Interviewer: The target is ureidoglycolate lyase: MSEITVSKLTRQAFADFGDVIETDGAENFEINNGSTVRYHDLAKVETLGENASTLINIFRGDQKVFPLEIDMMERHPFGSQAFIPLQGRPFLVVVSKDVDGVPGKPQAFLAAGNQGVNYSANTWHHPLLALEPDSDFVVVDRGGDGDNLEEYFFDKAFIIKSSFVNE

The starting nanobody, numbered sequentially along its chain, is: QLQLVETGGGLVKPGGSLRLSCVVSGFIVGISAMAWVRQAPGKELEWVSDIFPIPEEIYYADSVKGRFTISTDNAKNTLYLQMSSLKPEDTAVYYCARINMPLPGSFDYWGQGTQVTVSS

The two are predicted to dock like this:
């Protein structure tokens, strides 16, 4: 099994996959007579196709345990999908570039508890990988007509080991 | 169930050394931002050191820089503070804590603390 290393989640490293939702480095300004700071334009929501609407959901993920096998990727052709942690807990983000209609080798990022992600429409990603029990996320995604789920299963799974943390 | 347990405190003479340990259960130290914070008698809490994961980034308060070393052992899920060249001013209860990443400068989980006393 091929091994995947985990990197820090940054806007630059994630740029081909979507947005990182965080206040650090974000454009911001005061509103409401100085009582509020707006961290502006953190993500672009995409809602495409017929009878489409933007949904706000809560996902509650069970803790995943290392070593993690990454045996598939999915994508949503008609919408972006944002994951915003509610409890300040770290989680894993696994994405892949598209190579002629299939996902390439996955890349893994550690999202700190002050970071969410927004996958751009049609971006290969792995389903939620929560690292602590009962991790809750606000999820902003698309509802509507059309086939909004594409899955791809690798011939051989990739592995993420817990040892990445002390290297 | 979430626990942070500090050990390794005690009485030490000026110039001495101690190593504090914080054994954590309920979350993974190696993917968490962790801190040591101390409180001297009758004083406010004072931040001592932070460690951030992936890549490892470490910060120290000026009052301890060059004398204290923060580290982790992820196989044991343990955070350490190696203290050397101890001064009477280092006398405090030392707490292990996890940094609350949505509100940096605050902490969402704390240990019960361990007493360090530096005196002749």
């Amino acid at each position: 099994m091929s091994e995947i290393t985990v990197s820090k989640l940054t806007r630059q490293a994630f740029a081909d996959f979507g947005d990182v939702i965080e206040t650090d480095g974000a454009e911001n300004f005061e509103i409401n007579n100085g009582s509020t700071v707006r961290y502006h334009d953190l993500a672009k929501v995409e809602t495409l196709g017929e009878n489409a609407s933007t949904l706000i959901n809560i996902f509650r993920g069970d803790q995943k345990v290392f070593p993690l096998e990454i045996d598939m990727m999915e994508r949503h052709p008609f919408g972006s999908q944002a994951f915003i942690p509610l409890q300040g807990r770290p989680f894993l983000v696994v994405v892949s570039k598209d190579v002629d209609g299939v996902p390439g080798k996955p890349q893994a990022f550690l999202a700190a508890g002050n970071q969410g992600v927004n996958y751009s429409a049609n971006t290969w990603h792995h389903p939620l990988l929560a690292l602590e029990p009962d991790s809750d996320f606000v999820v902003v995604d698309r509802g509507g007509d059309g086939d909004n789920l594409e899955e791809y299963f690798f011939d051989k799974a990739f592995i993420i080991k817990s040892s990445f943390v002390n290297e | 169930q979430l626990q942070l347990v500090e050990t390794g405190g005690g009485l030490v003479k000026p110039g001495g050394s101690l190593r504090l340990s914080c054994v954590v259960s309920g979350f993974i130290v190696g993917i968490s931002a962790m801190a040591w914070v101390r409180q001297a008698p009758g004083k406010e809490l004072e931040w001592v050191s932070d460690i951030f994961p992936i890549p490892e980034e470490i910060y120290y308060a000026d009052s301890v820089k060059g004398r204290f070393t923060i580290s982790t052992d992820n196989a044991k899920n343990t955070l350490y503070l190696q203290m050397s060249s101890l001064k009477p001013e280092d006398t405090a209860v030392y707490y292990c804590a996890r940094i609350n990443m949505p509100l940096p400068g605050s902490f969402d989980y704390w240990g019960q603390g361990t007493q360090v006393t530096v005196s002749s």

Designer: All structures and binding effects here are computed predictions, not measurements.

Interviewer: The first step gives the binder lysine in place of Arg98 and asparagine in place of both Met101 and Pro102. Arg98 forms a salt bridge with target Glu132, while the other two cover target Gly88, Gly113 and Asn114. Does this sacrifice predicted binding strength?

Designer: Yes, a great deal, so the start remains the running best. No reliable pose emerges to show which mutation is responsible.

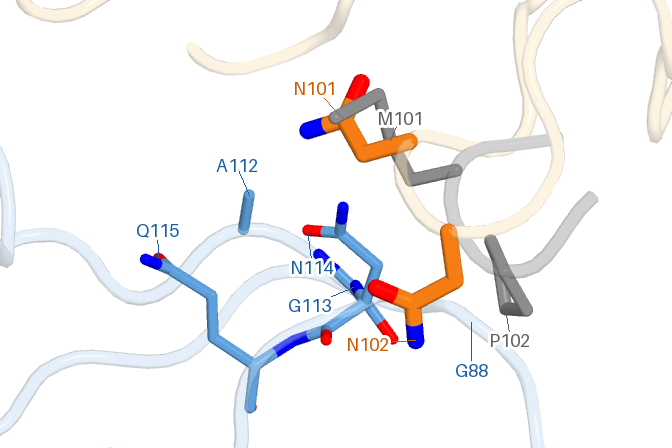
Asparagines in place of Met101 and Pro102, overlaid on the earlier pose near target Gly88, Gly113 and Asn114, with old side chains gray, new ones orange and target residues blue. Dashes in these pictures mark polar contacts in a single prediction; the text counts only contacts that most of the models share.

Interviewer: Take lysine in place of Phe27, which grazes target Glu132, with asparagine in place of Pro102, which rests on target Gly88 and Gly113. Is binding enhanced?

Designer: No, it is predicted to be greatly diminished. The binder's placement is uncertain, so contacts cannot explain why.

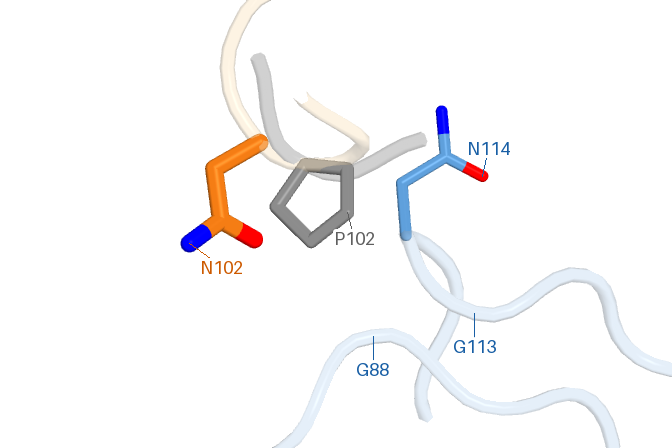
Asparagine in place of Pro102, beside target Gly88, Gly113 and Asn114.

Interviewer: Now histidine in place of Phe27, glutamate in place of Ile54 and tyrosine in place of Met101. Ile54 sits against target Val6, Ser7, Lys8, Leu110 and Phe164. Does this improve binding?

Designer: No, modelled binding is far worse, with no dependable pose. Burying a charge in that largely nonpolar patch could be costly, but glutamate isn't tested alone.

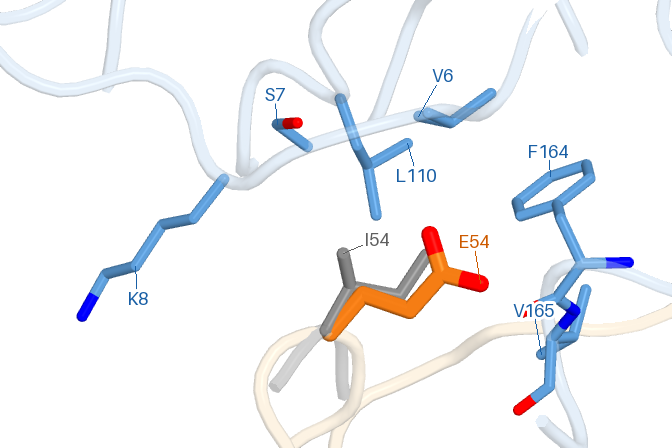
Glutamate in place of Ile54, overlaid on the earlier pose near target Val6, Lys8, Leu110 and Phe164.

Interviewer: What about tyrosine in place of Phe27, threonine in place of Pro102 and methionine in place of Tyr109, which has no consistent target contact? Does that help or hurt?

Designer: It hurts predicted binding. The pose is unresolved, and so is the cause.

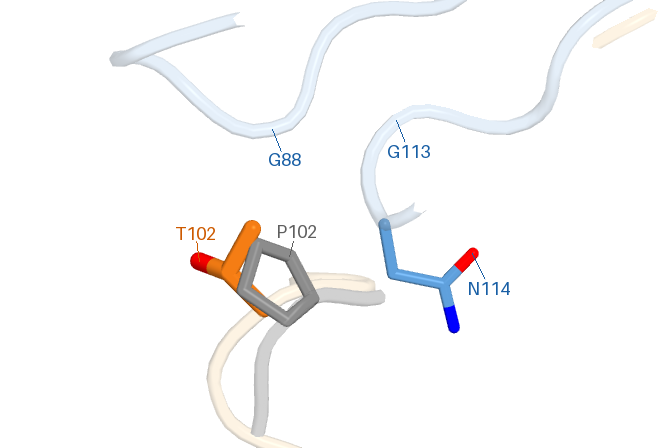
Threonine in place of Pro102, near target Gly88, Gly113 and Asn114.

Interviewer: Next come leucine in place of Ile31, valine in place of Pro53 and histidine in place of Ile54. Ile31, in CDR1, meets target Pro90, Leu110, Leu131 and Phe164, while Pro53 just brushes that Leu110. Would you keep this variant or drop it?

Designer: Drop it; computed binding suffers badly. Disturbed nonpolar packing is plausible, though there is no trustworthy pose to check.

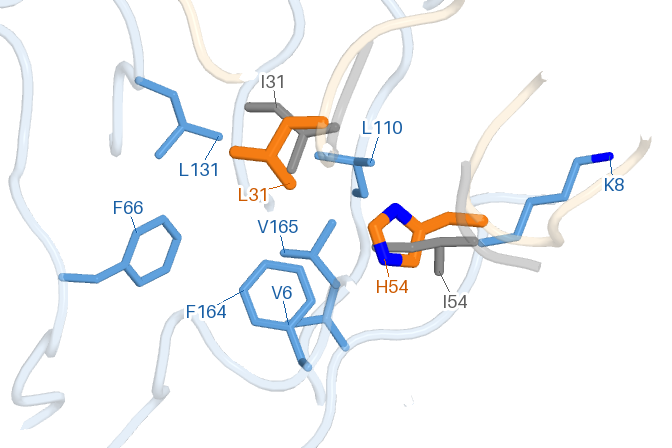
Histidine in place of Ile54 and leucine in place of Ile31, overlaid on the earlier pose near target Val6, Leu110, Leu131 and Phe164.

Interviewer: Consider tyrosine in place of Gly30, which hardly reaches target Val165, with lysine in place of Arg98 and tyrosine in place of Pro102. Does this reduce affinity?

Designer: Yes, predicted affinity falls, and the start is still the running best. Without a settled pose, I can't single out a mutation.

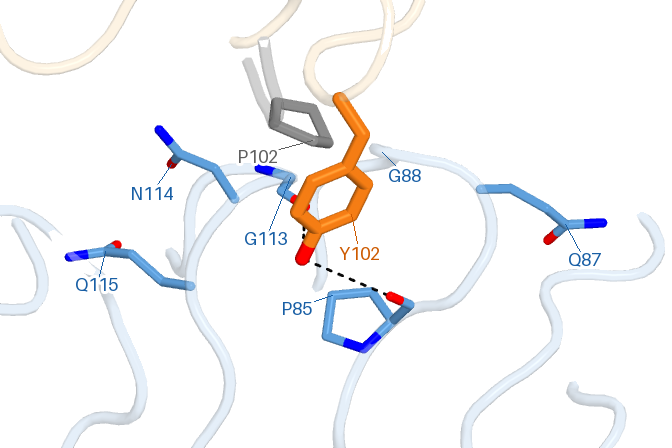
Tyrosine in place of Pro102, near target Pro85, Gln87, Gly88 and Asn114.

Interviewer: This step puts phenylalanine in place of Ile54, the CDR2 residue against target Val6, Ser7, Lys8, Leu110 and Phe164. Does it sacrifice binding strength?

Designer: No, predicted strength improves, making this the running best. Phe54 touches the same residues, so its larger ring probably fills the site better. Binder Asn74 stops packing against target Asn166.

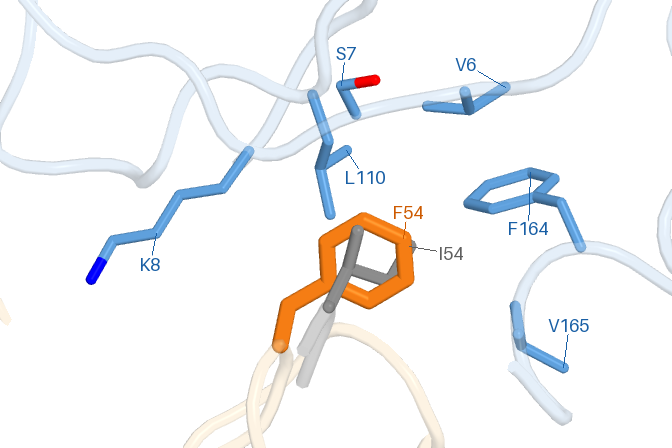
Phenylalanine in place of Ile54, among target Val6, Ser7, Lys8, Leu110 and Phe164.

Interviewer: Next door, Pro55 only skims target Lys8. Is binding enhanced by leucine in place of Pro55?

Designer: Yes, the prediction is enhanced binding, and Leu55 carries forward. It lies against target Lys8 and hydrogen-bonds to it through the binder's backbone. Replacing proline frees the backbone and supplies a longer nonpolar side chain, either of which may help. Binder Phe52 also gains contact with target Ala112, while binder Asn74 loses its hydrogen bond to target Asn166.

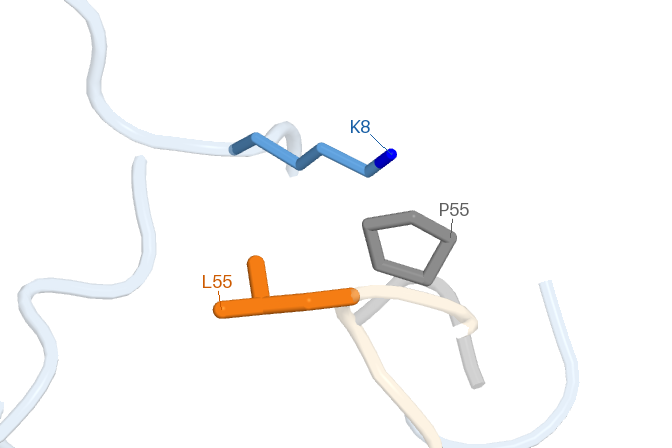
Leucine in place of Pro55, beside target Lys8.

Interviewer: Then arginine in place of Phe27, at the fringe of target Glu132, and aspartate in place of Leu55, on target Lys8. Does that improve binding?

Designer: No, predicted binding is much worse. Arg27 only grazes target Ser162, and Asp55 holds no steady contact despite its opposite charge to the lysine. Losing leucine's packing may matter, although other contacts shift too.

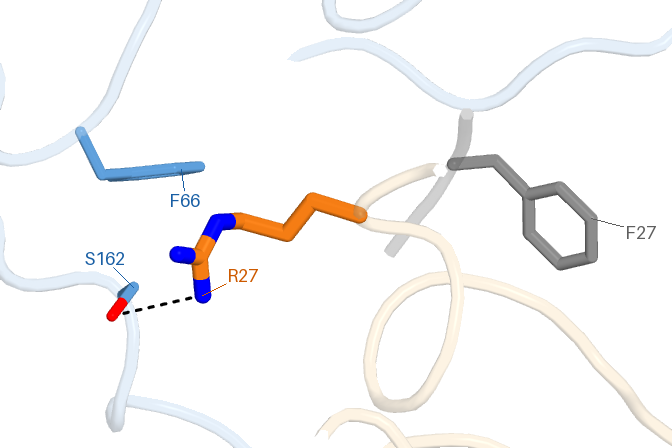
Arginine in place of Phe27, near target Phe66 and Ser162, with the old binder overlaid on the new pose.

Interviewer: How about isoleucine in place of Phe27 and tyrosine in place of Phe52, which rests on target Ala112? Does the pair help or hurt?

Designer: It hurts modelled binding. Ile27 settles against target Glu132, but Tyr52 makes only glancing contact with target Leu110 and Ala112. Its hydroxyl may suit that nonpolar spot poorly.

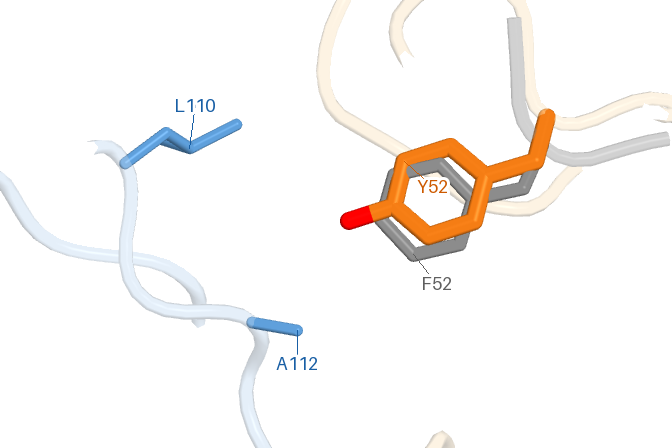
Tyrosine in place of Phe52, near target Leu110 and Ala112.

Interviewer: Now phenylalanine in place of Ile31, and leucine in place of both Met101 and Pro102 in CDR3. Ile31 touches target Pro90, Leu110 and Phe164; Met101, target Gly113 and Asn114; Pro102, target Gly88. Keep or drop?

Designer: Keep it; predicted binding improves, and all three enter the running best. Phe31 meets target Phe66, Pro90, Leu110 and Leu131. Leu101 adds target Ala112, and Leu102 spreads across target Leu86, Gln87, Gly88 and Asn114. Broader coverage of these loops probably helps, but no single mutation can take the credit.

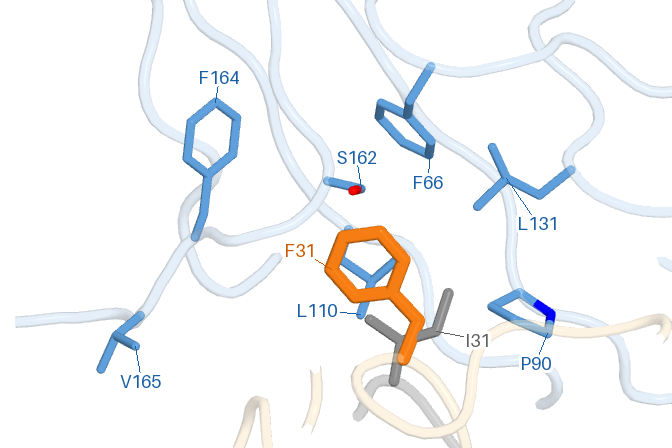
Phenylalanine in place of Ile31, among target Phe66, Pro90, Leu110 and Leu131.

Interviewer: Take tyrosine in place of Ile28, which leans on target Phe66, and serine in place of that Phe31. Does this reduce affinity?

Designer: Yes, computed affinity drops sharply. Tyr28 keeps target Phe66 and adds Val165. Ser31 touches target Pro90, Leu110 and Phe164 but lacks the reach to Phe66 and Leu131. Serine may be too small and polar here, though Tyr28 could share the blame.

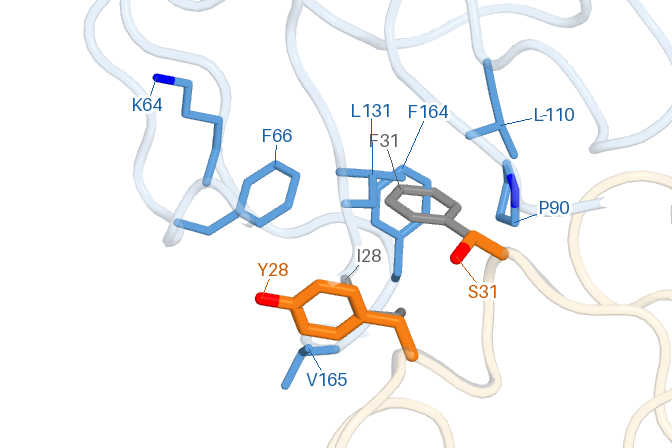
Serine in place of Phe31 and tyrosine in place of Ile28, near target Phe66, Pro90, Leu110 and Val165.

Interviewer: This step has tyrosine in place of Gly30, currently without a steady contact, and isoleucine in place of Phe31, on the patch around target Leu110. Does it sacrifice binding strength?

Designer: No, modelled strength improves, and both carry forward. Tyr30 lies against target Phe164, Val165 and Glu167, while Ile31 returns to target Pro90, Leu110 and Phe164. The binder's framework Asn74 now touches target Asn166 and Glu167, hydrogen-bonding to the latter's backbone. A better hold on the target's C-terminal end is the likely reason, though neither mutation is isolated.

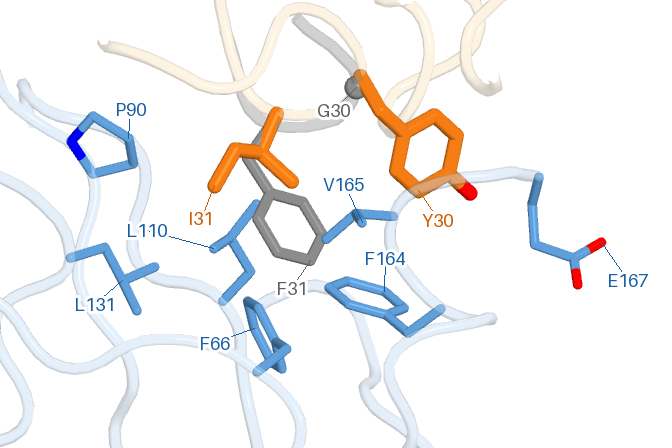
Isoleucine in place of Phe31 and tyrosine in place of Gly30, near target Pro90, Leu110, Phe164, Val165 and Glu167.

Interviewer: Binder Leu102 covers target Leu86, Gln87, Gly88 and Asn114. Is binding enhanced by asparagine in place of Leu102?

Designer: No, predicted binding is severely diminished. Asn102 hydrogen-bonds to the backbone of target Pro85 but packs only against Gly88. The side chains are similar in size, which suggests that nonpolar coverage is worth more here than that bond.

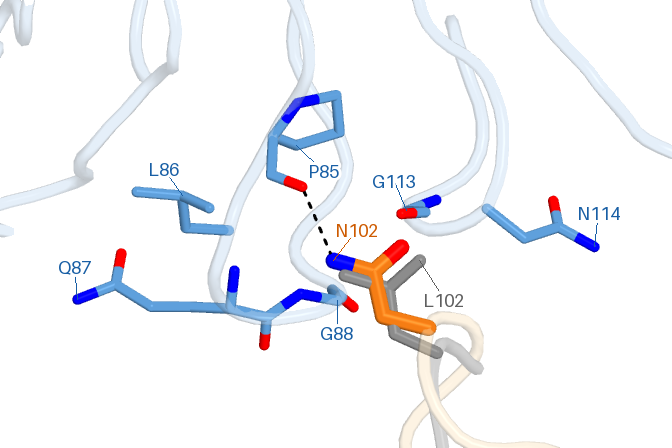
Asparagine in place of Leu102, beside target Pro85, Leu86, Gln87, Gly88 and Asn114.

Interviewer: Next are phenylalanine in place of both Tyr30 and Ile31, and glutamate in place of Leu55. The old residues touch the target's C-terminal end, its Leu110 patch and its Lys8, respectively. Does this improve binding?

Designer: No, it makes predicted binding worse. Phe31 reaches target Phe66, Leu110 and Leu131, but Phe30 has no lasting contact and Glu55 scarcely meets target Lys8. Binder Asn74 also loses its hydrogen bond to target Glu167. Those losses together may explain it.

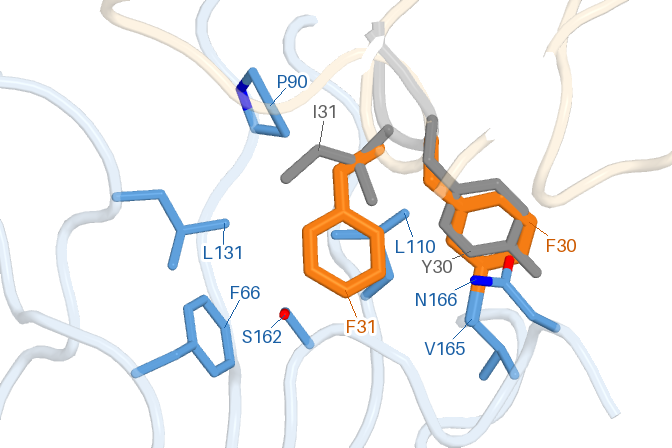
Phenylalanines in place of Ile31 and Tyr30, near target Phe66, Leu110, Leu131 and Val165.

Interviewer: And tyrosine in place of Phe54, which nestles against target Val6, Ser7, Lys8, Leu110 and Phe164: does it help or hurt?

Designer: It hurts greatly in the prediction. Tyr54 hydrogen-bonds to the backbone of target Val6, Ser7 and Lys8, but retains packing only with Lys8 and Leu110. Binder Asn74 and Ala75 also lose contacts with target Glu167 and Asn166. Accommodating the hydroxyl probably displaces the ring.

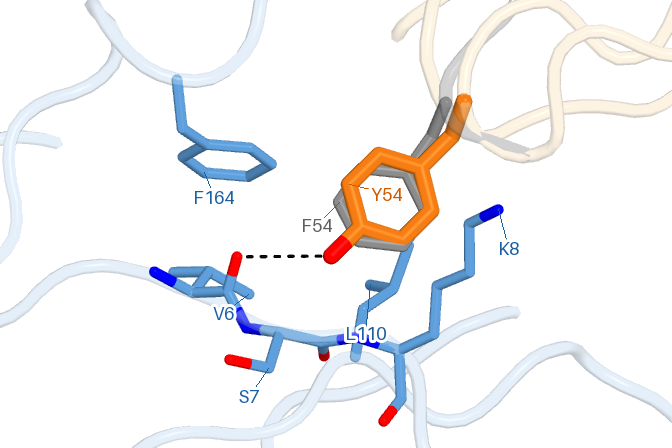
Tyrosine in place of Phe54, among target Val6, Ser7, Lys8, Leu110 and Phe164.

Interviewer: Which design ranks best overall?

Designer: The one carrying Tyr30, Phe54, Leu55, Leu101 and Leu102, with Ile31 as at the start. Its modelled interface is confident, and its predicted binding is far better than the starting design's.

Its sequence is: QLQLVETGGGLVKPGGSLRLSCVVSGFIVYISAMAWVRQAPGKELEWVSDIFPFLEEIYYADSVKGRFTISTDNAKNTLYLQMSSLKPEDTAVYYCARINLLLPGSFDYWGQGTQVTVSS

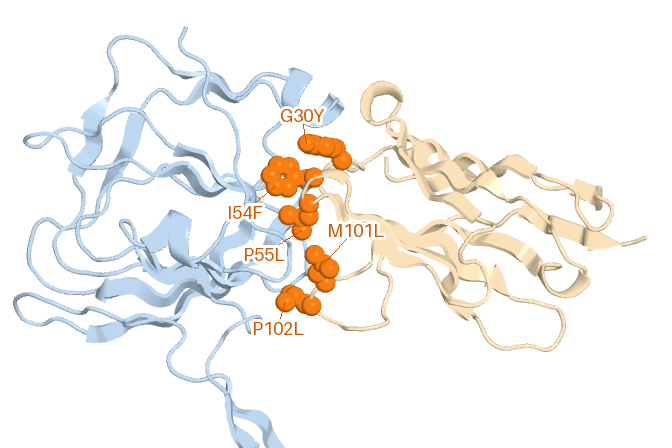
The whole final complex, with the target pale blue, the binder pale orange and side chains that differ from the start as orange spheres.

Interviewer: What does this target want from a binder?

Designer: The predictions favor nonpolar packing, most clearly at two binder positions: phenylalanine at 54, against target Val6, Leu110 and Phe164, and leucine at 102, across target Leu86 to Gly88. They also favor leucine at 55, along target Lys8.

Support from combined mutations is less direct. It points to tyrosine at 30 on the target's C-terminal end, a sizeable nonpolar residue at 31, phenylalanine at 52 on target Ala112, and leucine at 101 on target Gly113 and Asn114. The best design also retains Ile28 against target Phe66, Asn74 on target Glu167 and Arg98's salt bridge with target Glu132, although that arginine sits near the like-charged target Arg89.

The predictions argue against tyrosine at 54 and asparagine at 102, where new hydrogen bonds come at the expense of packing, and more tentatively against acidic residues at 55 or serine at 31.